The target is TsaE, a tRNA threonylcarbamoyladenosine biosynthesis protein from Bacteroidia.

Target sequence: MGDGTVFALYGDMGVGKTTLIKAICKELGVEETVTSPTFAIVNEYSLPDGAPVYHFDCYRVEKLEELVDLGFEEYVYSDALCFIEWPELVEPLLPEGTVKVTIRGRDNGSRVVDINR

Starting minibinder sequence: MTLYFVYSPEDVERALKKLRKLVEEEEDEEDERKSFRRKRLVRVVLIIIRLAPEAGIEVRVDLDD

This is the structural model for those sequences.
């Protein structure tokens, strides 16, 4: 049983996943511009104390081996905060205790955010 | 962990108070690494709850320890 520092974000294109990650990072004191790391798969940012934050976008990943070759497990088993967009393919590699954040739109334009561990 | 349904500024403040209390109780935890990671987890969850003030956002939280 691990304490989760990994947040897997689920939701349709445009529902607000990257926007939420940007807002979280801003509140944590990250000064770098936070953008989706589409082609690079992962971006690294720094907290004020120097600790890394890893931001994954798995949208373009076609095979699990791509993430294994990247060293994905080294990131998610570190003590660093990890935010993972489009986590469906990488679910087998996620640590136990990963926090699942699901964002869904409602018909009236509002959002529901479910946070589960 | 208590499930939260957060619909209003009052609900947000109540949830924030409860989660802050959990962090304070965590200070008695002997495993410093586990305590440190749990504090980070709670802090991120509190931030998500705070960001919900766009009207109509429902936040549901279920954190098993």
């Amino acid at each position: 049983m691990g304490d989760g520092t990994v947040f897997a974000l689920y939701g349709d294109m445009g529902v607000g996943k990257t926007t939420l990650i940007k807002a979280i990072c801003k509140e944590l004191g990250v000064e770098e511009t936070v953008t989706s790391p589409t082609f690079a798969i992962v971006n690294e940012y720094s907290l004020p104390d120097g600790a890394p934050v890893y931001h994954f976008d798995c949208y373009r990943v076609e095979k699990l081996e791509e993430l294994v070759d990247l060293g994905f497990e080294e990131y998610v088993y570190s003590d660093a905060l990890c935010f993972i967009e489009w986590p469906e393919l990488v679910e087998p590699l996620l640590p136990e205790g990963t926090v699942k954040v699901t964002i869904r739109g409602r018909d009236n334009g509002s959002r529901v955010v479910d946070i589960n561990r | 962990m208590t499930l939260y349904f957060v619909y209003s500024p009052e609900d947000v403040e109540r949830a924030l108070k409860k989660l802050r209390k959990l962090v304070e109780e965590e200070e008695d935890e002997e495993d410093e690494r586990k305590s440190f990671r749990r504090k980070r987890l709670v802090r991120v969850v509190l931030i998500i709850i705070r960001l919900a003030p766009e009207a109509g956002i429902e936040v549901r939280v279920d954190l098993d320890d």

All structures and binding effects described here are computed, and none is measured.

Mutant 1 makes I48N in the binder's second helix and L63S in its second strand. The starting design cannot be placed reliably on the target, so neither old residue has known contacts. The mutant ranks worse, and the start remains the running best. Its placement is also uncertain, leaving no contacts to explain the result.

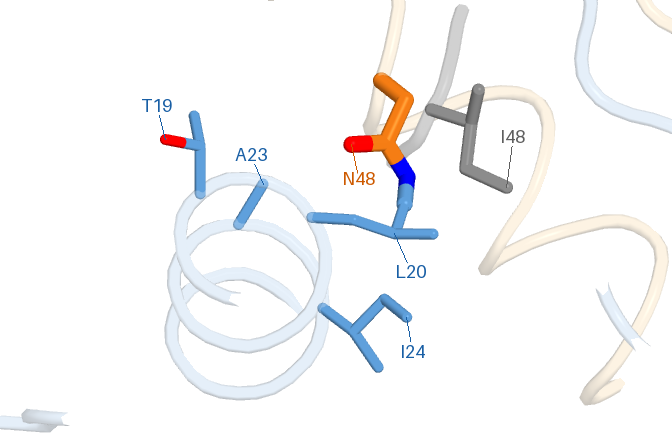
I48N near target T19, L20, A23 and I24, with the old binder laid onto the new pose, the old side chain gray, the new one orange and target residues blue. These views use one predicted model apiece and draw its polar contacts as dashes; the text counts only contacts that most of the models share.

Mutant 2 combines L41M in the second helix with D62S in the second strand, again with no known contacts beforehand. Predicted binding is stronger, and both changes carry forward. A credible pose appears: binder M41 rests against target F7 and V99, while the backbone of binder S62 hydrogen-bonds to that of target I115 and R117. Flexible methionine may suit that hydrophobic patch, and shedding a charge may ease strand pairing, but the effects cannot be separated.

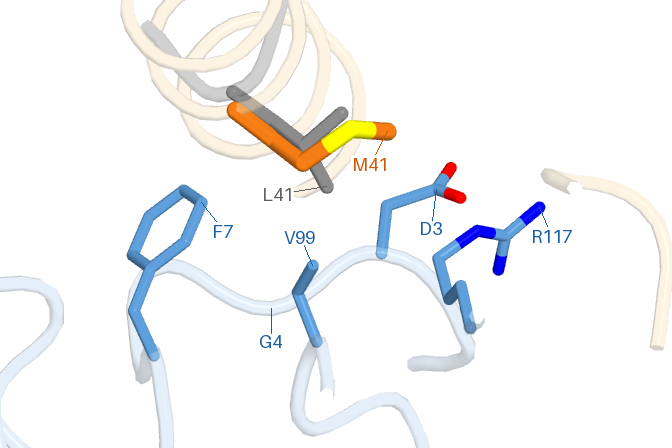
L41M with target D3, G4, F7, V99 and R117.

Mutant 3 makes R43M and I47K in the second helix. Binder R43 lies against target L28, and binder I47 against target I24, E27 and L28. Predicted affinity decreases, so mutant 2 stays the running best. The pose becomes uncertain again. Pressing a charged lysine onto a largely hydrophobic helix face is a plausible cause, though R43M may contribute.

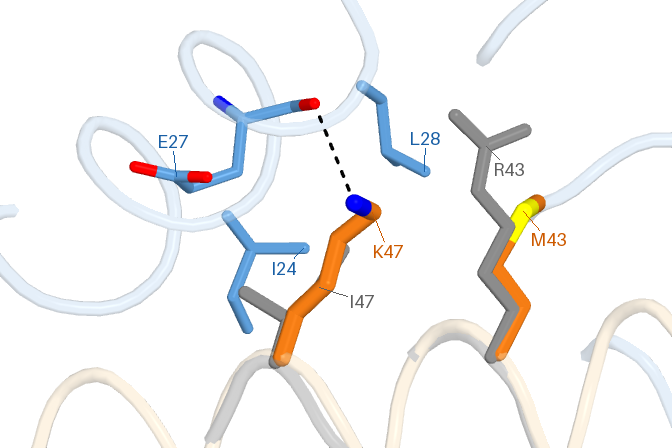
I47K and R43M with target I24, E27 and L28.

Mutant 4 pairs V44A with L63Y. In the second helix, binder V44 nestles among target F7, I24, L81 and F83, whereas binder L63 only grazes target R117. This mutant ranks far worse and is dropped. No reliable pose survives. Alanine probably underfills the hydrophobic pocket, and the bulkier tyrosine may add trouble of its own.

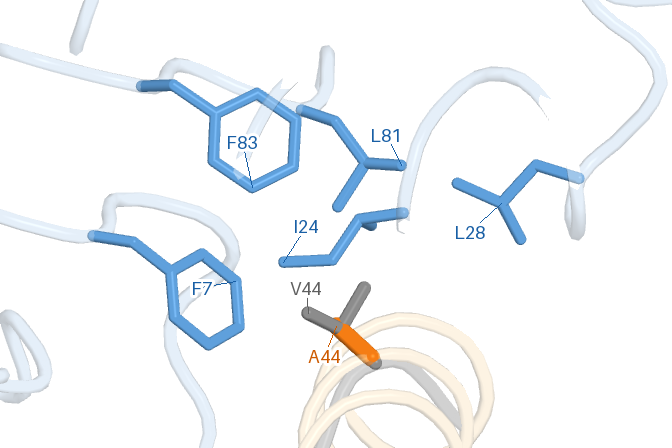
V44A with target F7, I24, L28, L81 and F83.

Mutant 5 carries R38V in the second helix and D65N at the binder's C-terminus. Binder R38 leans on target D3 and forms a salt bridge with it, but also sits near the like charge of target R117, which binder D65 brushes. The ranking is about the same, and mutant 2 stands. Neither new residue holds a contact, and binder R40 and M41 slip off target T5 and V99, respectively. Relief from repulsion may offset the lost salt bridge.

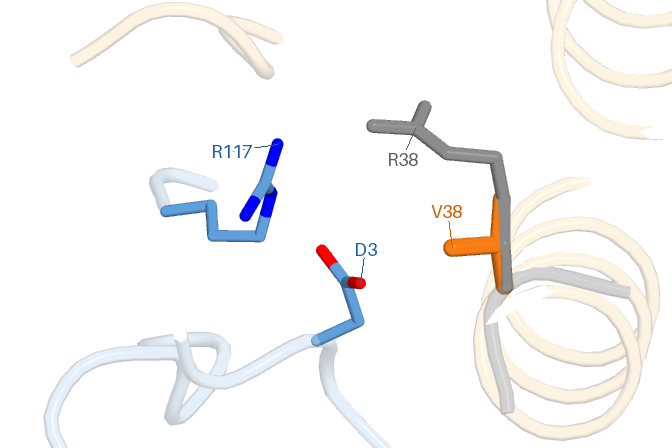
R38V with target D3 and R117.

Mutant 6 makes M1S, L3N and R60K. Binder M1 and L3 have no lasting target contact. Binder R60, in the second strand, pairs its backbone with target V113 and I115, touches V112 and D114, and forms a salt bridge with D114, close to the positive R104 and R106. Predicted affinity increases, making this the running best. Binder K60 keeps only the backbone bonds, and S1 and N3 stay off the target. Less repulsion could outweigh the lost salt bridge, although the other changes may act through the binder's fold.

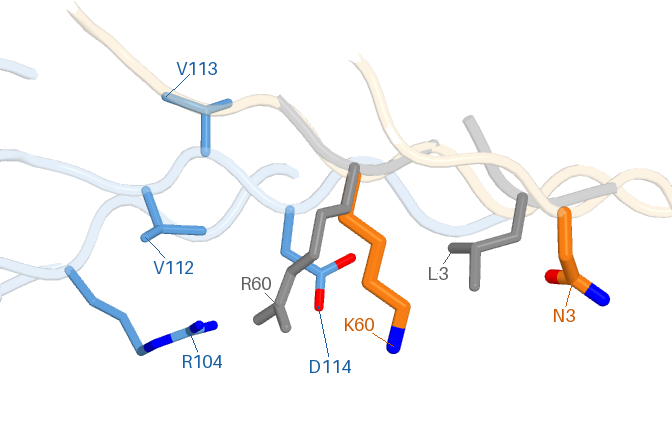
R60K and L3N, with target R104, V112, V113 and D114.

Mutant 7 brings together D28R, E58T and L63V. Binder D28, in the first helix, has no regular partner. In the second strand, binder E58 forms a salt bridge with target R106 and backbone bonds with R111 and V113, while binder L63 skims target R117. Predicted binding is far weaker, and all three are discarded. The complex has no dependable pose, so the contacts cannot show which change is responsible.

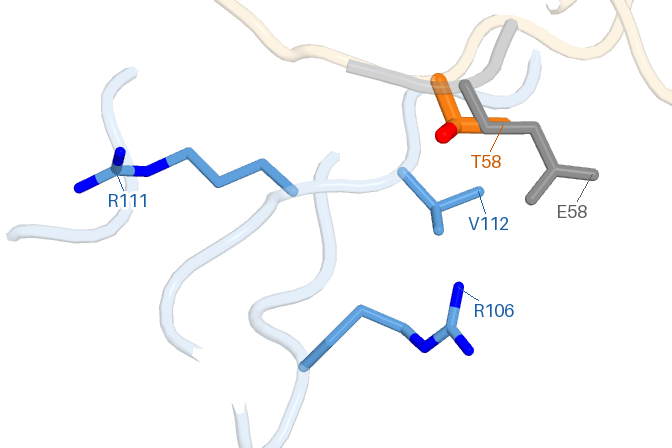
E58T with target R106, R111 and V112.

Mutant 8 changes L16N in the first helix and R40M and L51I in the second. Binder L16 is away from the interface, R40 forms a salt bridge with target D49 and touches L81, and binder L51 meets target A23. The mutant ranks better and becomes the running best. Binder N16 remains uninvolved, M40 lies across target T5 and L81, and binder I51 reaches target A23 and E27. Binder R50 also gains a salt bridge to target E27. Closer nonpolar packing along the helix may more than repay the lost arginine.

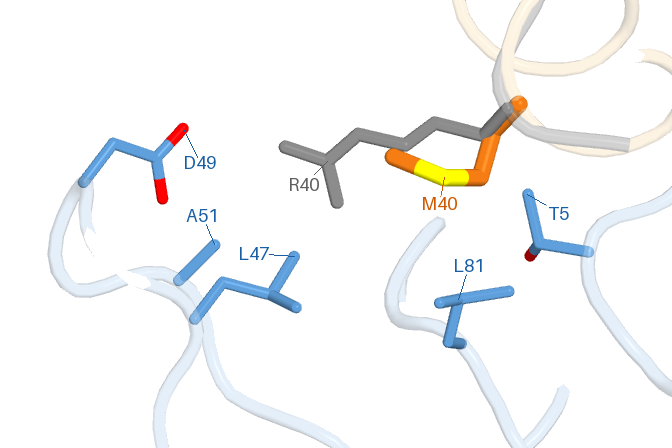
R40M with target T5, L47, D49, A51 and L81.

Mutant 9 has the single change P53V, late in the second helix, where the proline makes no stable target contact. Predicted affinity increases, and V53 is kept. The valine also stays off the target, but binder I51 shifts from target E27 to I24, and binder K60 moves near the like charge of target R104. The benefit is probably indirect: valine restores the backbone NH that proline lacks and may let the helix end settle differently.

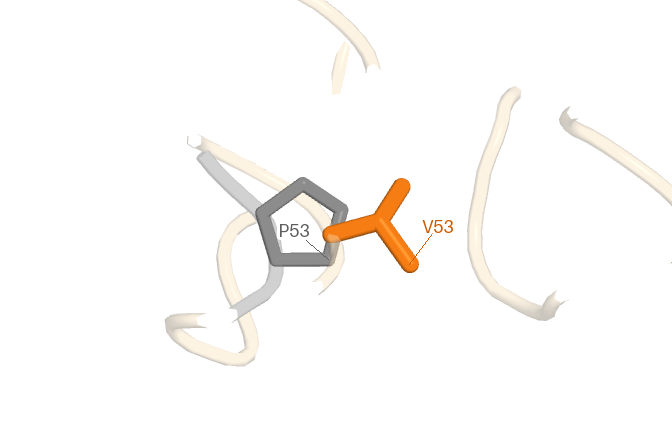
P53V, with no target residue close enough to be drawn.

Mutant 10 makes R33Q, V44L and S62V. Binder R33, in the second helix, forms a salt bridge with target D79. Binder V44 fills the pocket of target F7, I24, L81 and F83, and binder S62 pairs with the backbone of target I115 and R117. The result ranks far worse, leaving mutant 9 in place. Binder Q33 retains a hydrogen bond to target D79, and binder V62 keeps the pairing and adds target N116. Binder L44 loses target I24 and F83, while binder M40 and R43 lose target T5 and L28, respectively. Leucine may be too large to seat the helix, with the lost salt bridge a possible further cost.

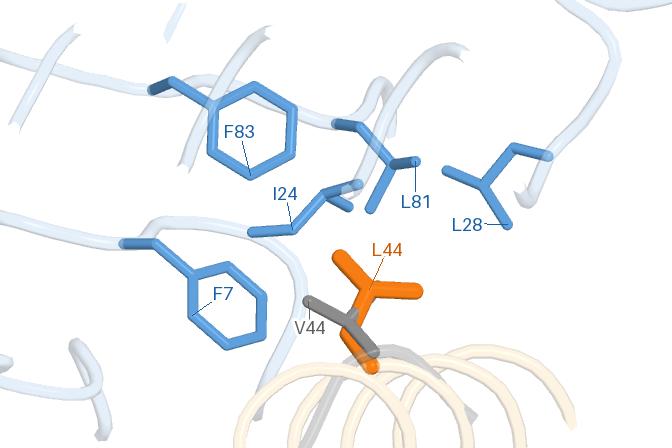
V44L with target F7, I24, L28, L81 and F83.

Mutant 11 combines E26A with E58T. Binder E26, in the first helix, has no lasting contact. Binder E58 forms a salt bridge with target R106, touches V112 and bonds to the backbone of R111 and V113. Predicted binding is stronger, and both changes join the running best. Binder A26 stays off the target and T58 keeps only the bond to target V113, but binder D64 gains a backbone bond to target R117 and binder R33 one to the backbone of target Y77. Threonine favors strands and may steady the pairing. Its acceptance here points toward D28R or L63V as the problem in mutant 7.

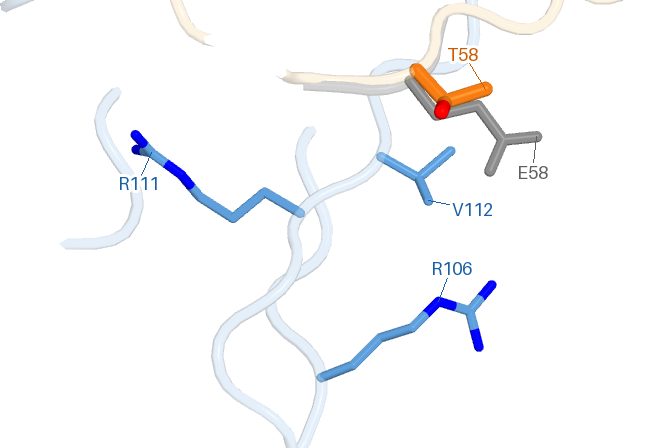
E58T with target R106, R111 and V112.

Mutant 12 makes R38I, L63V and D65V. Binder R38 holds its salt bridge to target D3 near R117, binder L63 lightly meets target R117, and binder D65 is free. Predicted affinity decreases sharply, and the changes are dropped. None of the new residues keeps a contact, and binder R33 and R37 lose target Y77 and G4, respectively. Since R38 was replaced without a net cost in mutant 5, suspicion falls more on L63V, shared with mutant 7.

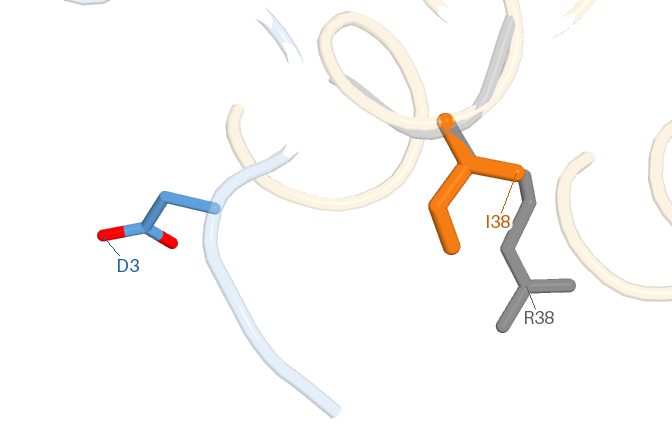
R38I with target D3.

Mutant 13 carries F36D, R38A and V59F. In the second helix, binder F36 rests on target D79 and binder R38 pairs with target D3. Binder V59, in the second strand, sits against target V113 and I115. The mutant ranks worse, so mutant 11 remains the running best. Binder D36 and A38 make no lasting contacts, F59 touches only target V113, and binder I51 loses target I24. Aspartate may be repelled by target D79, and phenylalanine may crowd the space beside the strand.

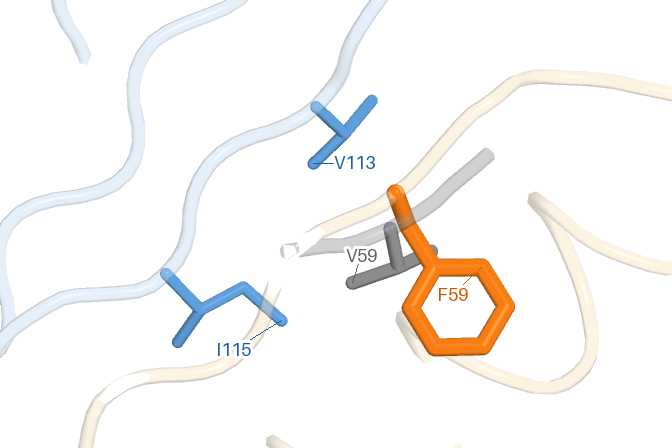
V59F with target V113 and I115.

Mutant 14 makes T2L in the first strand, L46M in the second helix and D65V at the C-terminus. None of the old residues has a persistent target contact. Predicted affinity increases, and all three carry forward. Binder L2 and M46 stay off the target, V65 just brushes target R117, and binder I51 loses target L20. These contacts do not explain the gain.

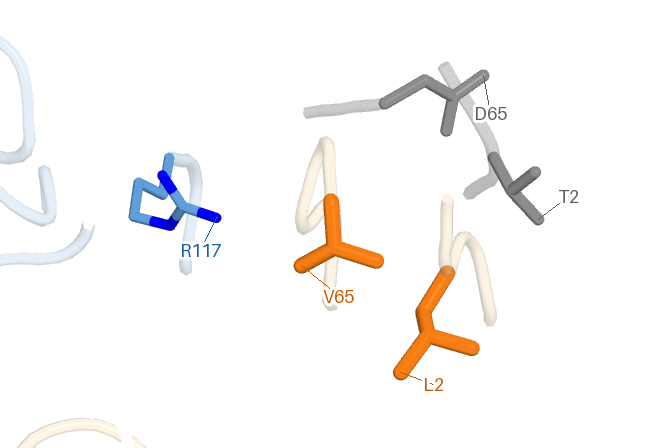
D65V and T2L, with target R117.

Mutant 15 changes only V59W, replacing a binder valine that lies against target I115. Predicted binding is far weaker, and mutant 14 stands. Binder W59 makes only glancing contact with target V113, and binder S62 loses target N116, although binder I51 and V61 regain target L20 and I115, respectively. As with phenylalanine, the ring fails to reach target I115, suggesting that this site needs a compact side chain.

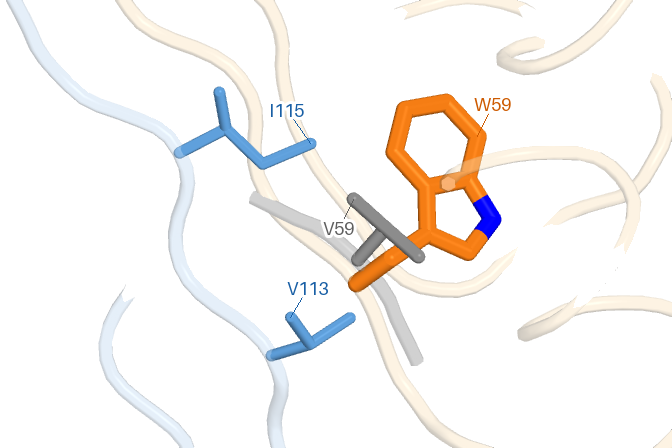
V59W with target V113 and I115.

Mutant 16 makes F36M, M40Q and D64Y. Binder F36 rests on target D79, binder M40 covers target T5 and L81, and binder D64 hydrogen-bonds through its backbone to target R117. It ranks worse and is set aside. Binder Y64 preserves those bonds, but M36 loses its contact, Q40 only skims target T5, L47 and L81, and binder R37 leaves target G4. Losing the ring and making position 40 polar probably loosen this part of the helix.

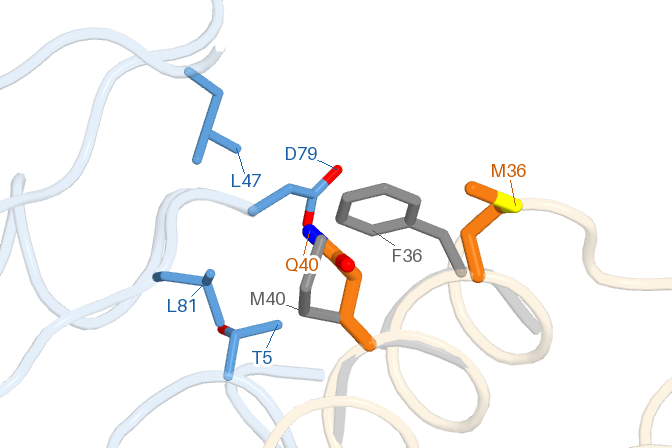
M40Q and F36M with target T5, L47, D79 and L81.

Mutant 17 pairs R38N with L63V. Binder R38 forms its salt bridge with target D3 close to R117, and binder L63 grazes target R117. Predicted affinity decreases greatly, and neither change is kept. Binder N38 has no stable partner, and V63 only skims target I115 and R117. Binder V45 and I48 gain target F7, while binder F36 loses target D79 and binder R37 loses target T5 and its bond to the D3 backbone. The helix seems to shift, perhaps because L63 supports the binder's own fold, though R38N could share the blame.

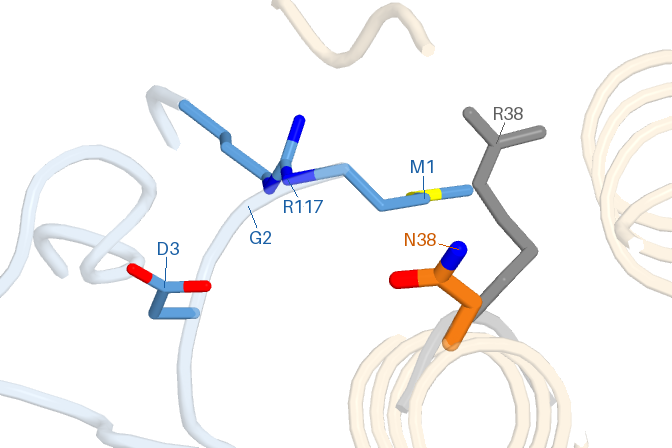
R38N with target M1, G2, D3 and R117.

The best design overall is mutant 14, which ranks far better than the start and has a confidently predicted interface.

Final sequence: SLNYFVYSPEDVERANKKLRKLVEEAEDEEDERKSFRRKMMVRVVMIIIRIAVEAGITVKVSLDV

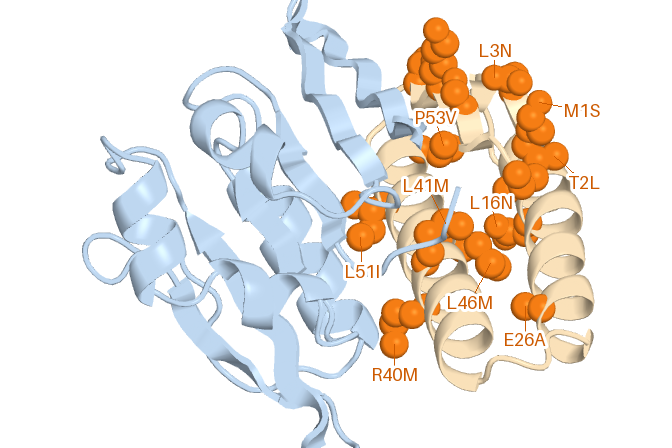
The final complex, with the target pale blue, the binder pale orange and side chains that differ from the start as orange spheres.

The predictions favor a binder that lays a helix across the target's hydrophobic patch and pairs a strand with target V113, I115 and R117. On the binder's helix, they favor valine at 44 for the pocket of target F7, I24, L81 and F83, methionines at 40 and 41, and aliphatic residues at 45, 47, 48 and 51. Around the rim, binder R33 and R37 pair with target D79, which binder F36 also covers, and binder R50 pairs with target E27. The salt bridge from binder R38 to target D3 appears less essential. The strand binds mainly through its backbone, with compact V59 against target I115 and with T58, K60 and S62 in the preferred design.

The clearest predictions are against tryptophan at binder position 59 and proline at 53. Evidence from combined changes also argues against resizing V44, placing polar or charged residues at 40, 47 or 48, and replacing F36. Binder L63 is worth keeping despite its slight contact, since every mutant that replaces it ranks worse.